# Minibinder variants against phosducin-like protein 3

The target was phosducin-like protein 3 from Dictyostelium discoideum.

Target sequence: MSENNTNNGLDEDFDDDDELAKIREQRMKQLKEESKLKQSFLSTHGELKEIDEQDFLKEVTGTDNVVVHFYHSDFQRCKILDKSLEILAKTHLGTKFLKVNAEKAQFFTGKLGIRILPTLVFFSNGIAVDRCVGFEEFGGIDSFKIEQLAIRISKAGVLDFKHTTGLKIISKQDVKNNKFKEDD

Starting binder sequence: MRKFEDFPQSEEMKEAYRRHPDIVVAEPINFDKGQHYYFETEDGTIFFFDEKGRLLYTFDKNGRFRKAEQ

All structures and binding outcomes described here were predicted computationally, and none was measured in an assay.

## 1. D32→S + Y38→F

The binder mutations D32→S + Y38→F left predicted binding about the same, so the starting design remained the reference, meaning the best design so far and the parent of the next. Loop residue D32 had grazed target Q54, and Y38 on strand 2 had rested against target F107. The variant could not be placed reliably on the target, leaving the role of each mutation unresolved.

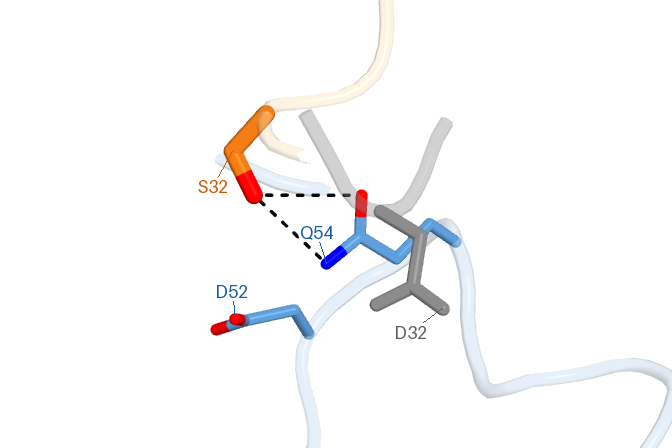
D32→S near target D52 and Q54, with the old binder overlaid on the new pose, the old side chain gray, the new one orange and target residues blue. Here and below, any dashes link polar atoms that lie close in one sampled model; the description keeps to bonds found in a majority of the models.

## 2. D32→S + F65→I

D32→S + F65→I was predicted to improve binding, and this design became the reference. Binder S32 formed a hydrogen bond to target Q54. On strand 5, F65 had contacted target F56, L57, F108, L112 and F123, whereas I65 lay against L57, T61 and F123 and made a backbone-to-backbone hydrogen bond with target G126. The smaller, strand-favoring isoleucine may have helped the two backbones pair, but the gain could not be assigned to either mutation alone.

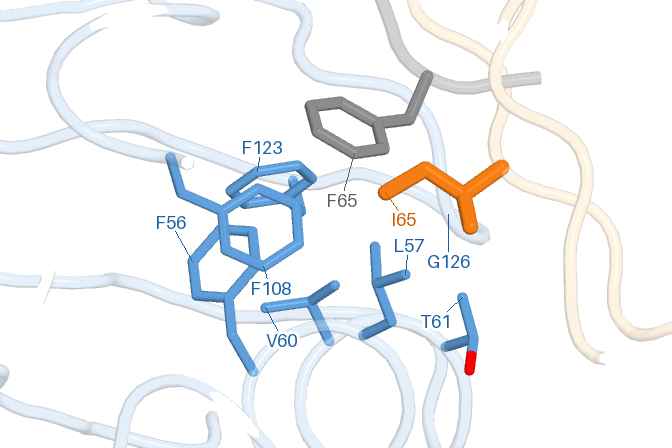
F65→I among target residues including L57, T61, F123 and G126.

## 3. Y57→L + I65→F

Y57→L + I65→F underperformed the reference by a wide margin in silico and was dropped. Binder Y57, on strand 4, had shared target L57 with I65, and no dependable pose emerged once both were replaced. The pair may have disrupted hydrophobic packing around that leucine and the backbone bond to target G126, although their separate costs were unknown.

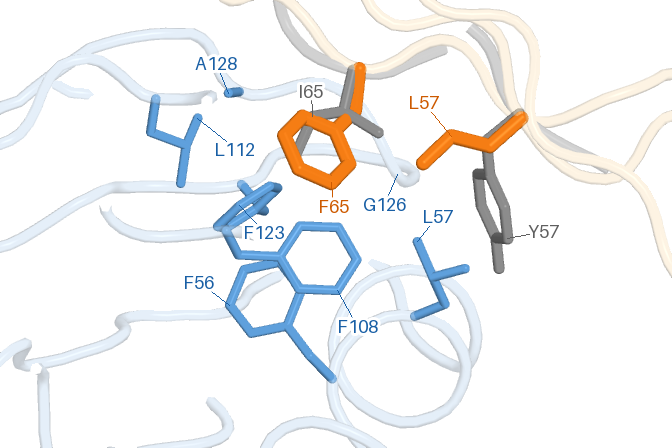
Y57→L + I65→F near target L57, F108, F123 and G126, with the old binder overlaid on the new pose.

## 4. L55→Q

L55→Q was roughly level with the reference by the score and was not kept. Neither side chain at this binder loop position made lasting contact with the target, consistent with its tolerance of a polar replacement. Elsewhere, binder K33 gained a salt bridge with target D52 and binder H36 met target Q54, without a net predicted benefit.

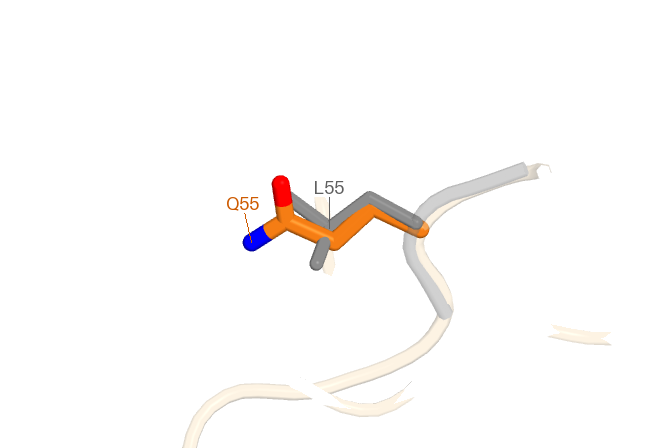
L55→Q, with no target residue near enough to be drawn.

## 5. Y17→F

Predicted affinity was lower with Y17→F, so the tyrosine stayed. This position in binder helix 1 did not steadily engage the target before or after. Binder I29 lost its contact with target F107, while binder I46 and F59 gained contacts with target F107 and K111, respectively. Removing the hydroxyl may have acted through the binder's own fold, but the contacts did not explain the decline.

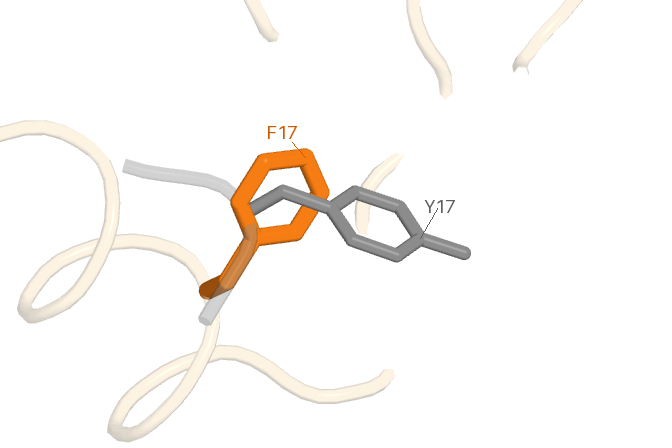
Y17→F, with no target residue within drawing distance.

## 6. F31→H + I65→M

F31→H + I65→M was predicted to impair binding severely, and neither mutation was retained. In the reference, F31 on binder strand 1 lay against target E53 and Q54, and I65 covered target L57, T61 and F123. The variant had no reliable bound arrangement. A more polar ring at 31, a more flexible side chain at 65, or both could have been responsible.

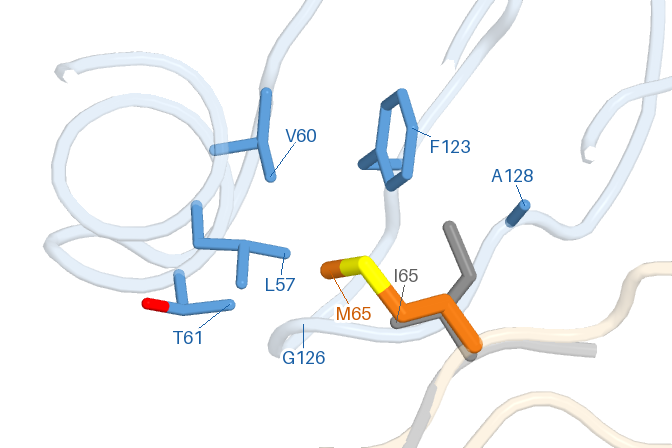
I65→M near target L57, T61, F123 and G126, with the old binder superimposed on the new pose.

## 7. F31→Q

F31→Q was inferior by the score and was set aside. Its placement was too uncertain to show whether glutamine preserved the contacts with target E53 and Q54. As a single mutation, it suggested that phenylalanine was useful despite these polar neighbors, perhaps because a flat ring can cover the carbon portions of their side chains.

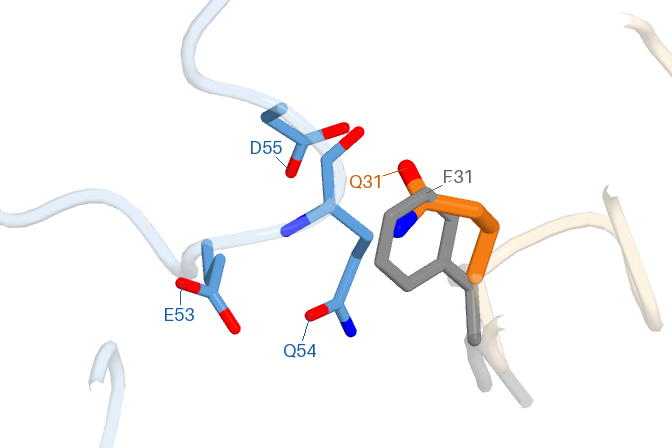
F31→Q near target E53, Q54 and D55, with the old binder superimposed on the new pose.

## 8. I46→Y

I46→Y made no appreciable difference to predicted binding, and the reference stood. On binder strand 3, tyrosine kept the isoleucine's contact with target K111 and also reached F107. Binder F31 gained contact with target F107, while binder F59 and the G44 backbone engaged K111. However, the salt bridge from binder E40 to that lysine disappeared, possibly offsetting these gains.

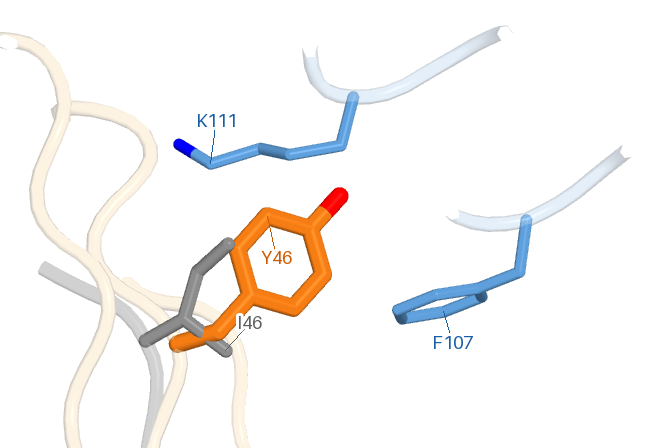
I46→Y beside target F107 and K111.

## 9. I29→M

I29→M was predicted to diminish binding and was not carried forward. Isoleucine on binder strand 1 had contacted target F107, and methionine extended to L57 and F108 as well. The wider reach did not account for the result. Methionine may have been more costly to hold in one conformation, or less supportive of the strand than a β-branched residue.

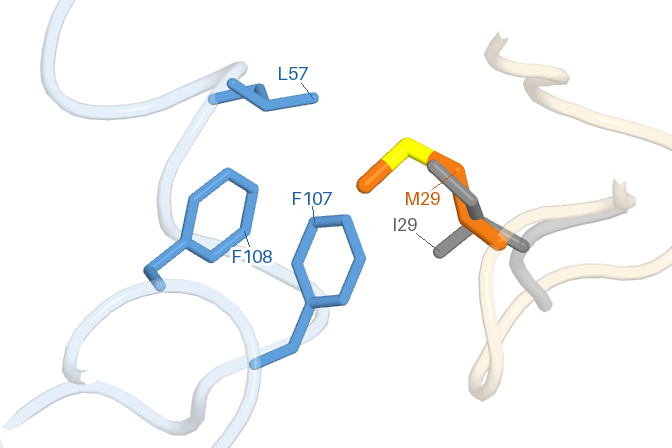
I29→M near target L57, F107 and F108, with the old binder overlaid on the new pose.

## 10. Y38→F

Y38→F on its own probably underperformed in silico, and the reference was retained. Binder Y38 had leaned on both target F107 and K111, whereas phenylalanine kept only F107. Binder I65 also lost contact with target F123. The hydroxyl may suit a site where an aromatic surface borders a charged lysine.

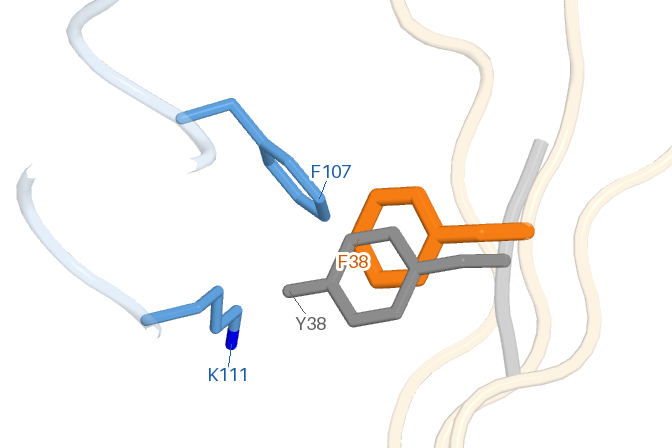
Y38→F beside target F107 and K111.

## 11. K33→Q

With K33→Q, predicted affinity was probably lower, so the lysine was kept. Glutamine in this binder loop maintained contact with target Q54 and added a hydrogen bond to D55, while binder F59 gained contact with target K111. Losing a positive charge near the acidic target residues D52 and D55 may have outweighed those additions.

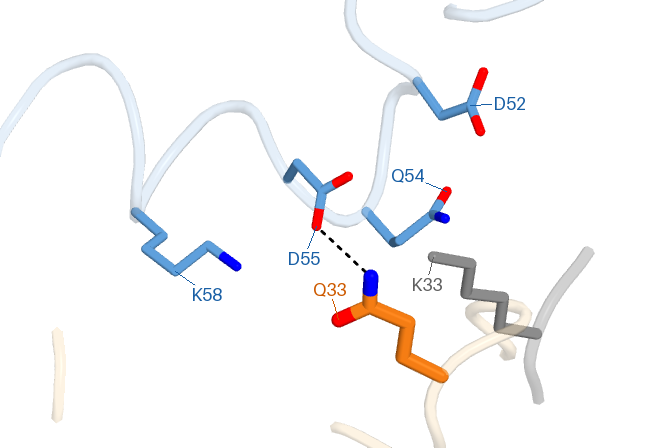
K33→Q near target D52, Q54, D55 and K58.

## 12. S32→P

S32→P performed about as well as the reference in silico and was not adopted. Proline gave up the serine's hydrogen bond and only brushed target Q54, but neighboring binder K33 formed a salt bridge with target D52. Either the two changes balanced, or the serine's bond contributed little.

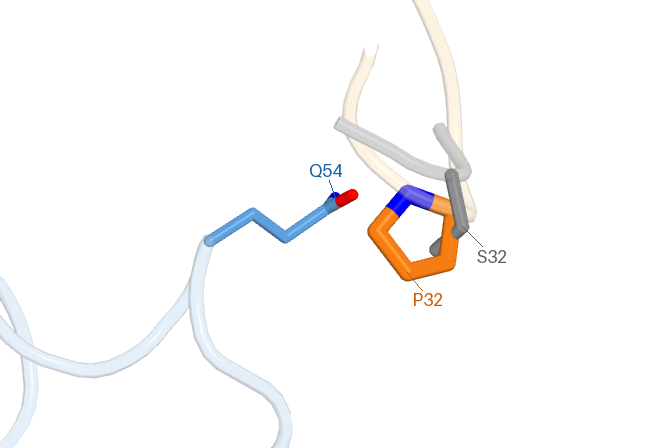
S32→P beside target Q54.

## 13. F59→M

F59→M was predicted to boost binding and joined S32 and I65 in the new reference. Phenylalanine on binder strand 4 had made marginal contact with target L112, and methionine only skimmed K111 and L112. A flexible side chain may have fitted this edge of the interface more easily, although such light contacts offered no clear explanation.

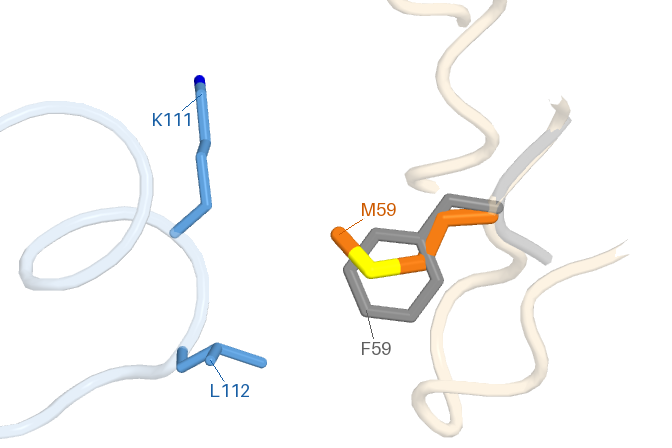
F59→M near target K111 and L112.

## 14. I46→Y

I46→Y, now made alongside M59, was superior by the score, and this design became the reference. Tyrosine lay against target K111, as isoleucine had. The new contacts arose elsewhere: binder Y38 hydrogen-bonded to target K111, binder Y57 reached target K58, and binder R64 hydrogen-bonded to the backbone of target N125.

The same mutation had been neutral in design 8, where the binder still carried F59, so its value appeared to depend on residue 59. This time it did not cost the salt bridge from binder E40, which may have contributed to the difference.

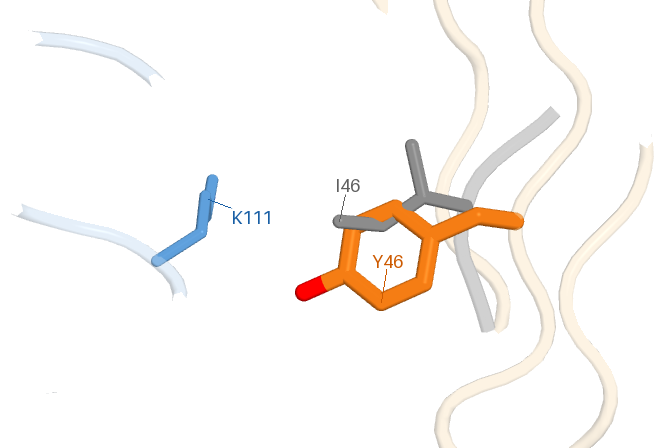
I46→Y beside target K111.

## 15. Y38→Q

Predicted affinity was far lower with Y38→Q, and the mutation was discarded. Binder Y38 had packed against target F107 and K111 while hydrogen-bonding to the lysine, and the glutamine variant yielded no trustworthy pose. Together with the milder, less certain decline in design 10, this suggested that the aromatic ring mattered most and that a polar group alone could not replace it.

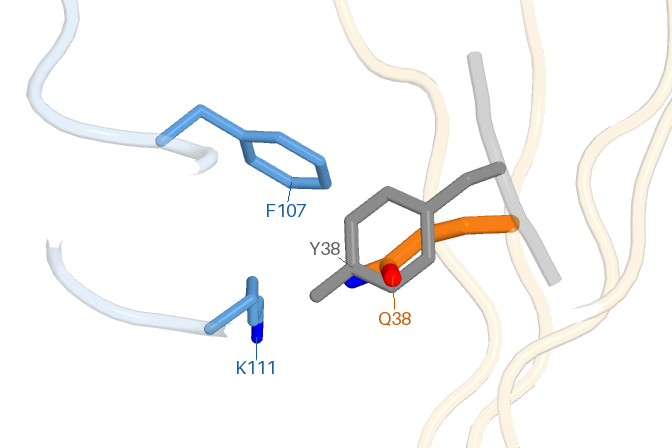
Y38→Q near target F107 and K111, with the old binder overlaid on the new pose.

## 16. G63→Y

G63→Y outperformed the reference in silico and was retained. Glycine on binder strand 5 had only grazed target G126, I127 and A128. Tyrosine settled against target L112 and A128 and formed a backbone-to-backbone hydrogen bond with A128. Binder Y57 and I65 regained contact with target T61 and F123, respectively, while binder R64 lost its bond to target N125. Replacing a flexible glycine plausibly steadied the strand for pairing while covering more nonpolar surface.

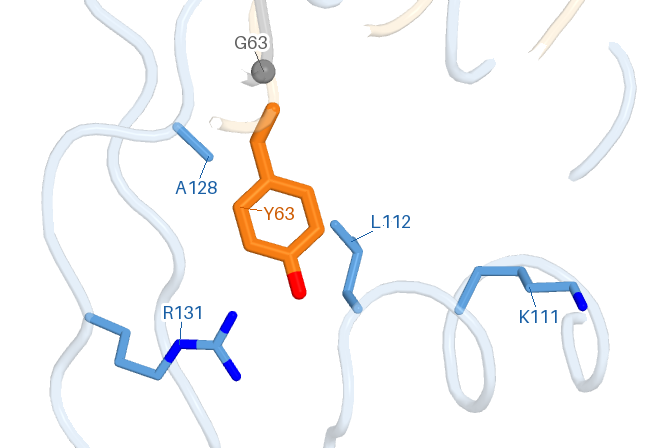
G63→Y near target K111, L112, A128 and R131.

## Final design and interface preferences

Design 16 was the best overall and was predicted to bind far better than the starting design. It carried D32→S + I46→Y + F59→M + G63→Y + F65→I, and its interface was modelled with moderate confidence.

Final binder sequence: MRKFEDFPQSEEMKEAYRRHPDIVVAEPINFSKGQHYYFETEDGTYFFFDEKGRLLYTMDKNYRIRKAEQ

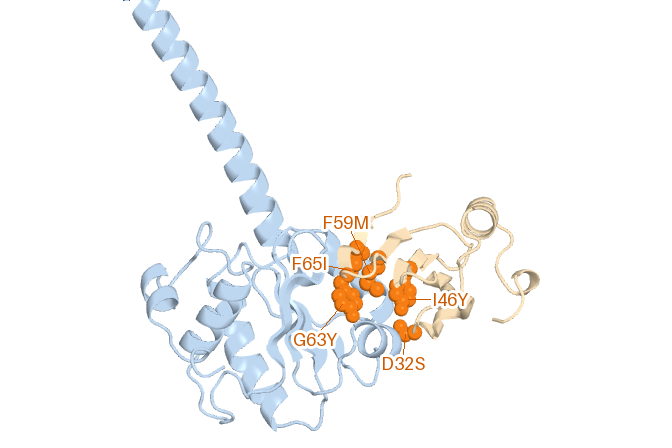
The final complex, with the target pale blue, the binder pale orange and side chains that differ from the start shown as orange spheres.

The predictions favored a hydrophobic sheet face over target L57, F107 and F108, supplied by binder I29, Y38, F48 and Y57. Of these, F48 was never varied and Y57 was changed only in a pair. Around target K111, they favored binder tyrosines at 38 and 46, the latter when accompanied by M59, with the acidic E40 providing a salt bridge.

Along binder strand 5, the preferred design combined side-chain packing with backbone pairing: aromatic Y63 bonded to target A128 and β-branched I65 to target G126, while R64 lay against target I127. Near target Q54, the predictions favored phenylalanine at binder position 31 and probably a positive charge at 33, whereas position 32 was more tolerant.

The predictions argued against glutamine in place of the binder rings at 31 and especially 38, against methionine at 29, and against removing the hydroxyl from Y17 or, less certainly, Y38. Both double mutations that removed I65 were strongly disfavored. Additional contacts alone were an unreliable guide to higher predicted affinity.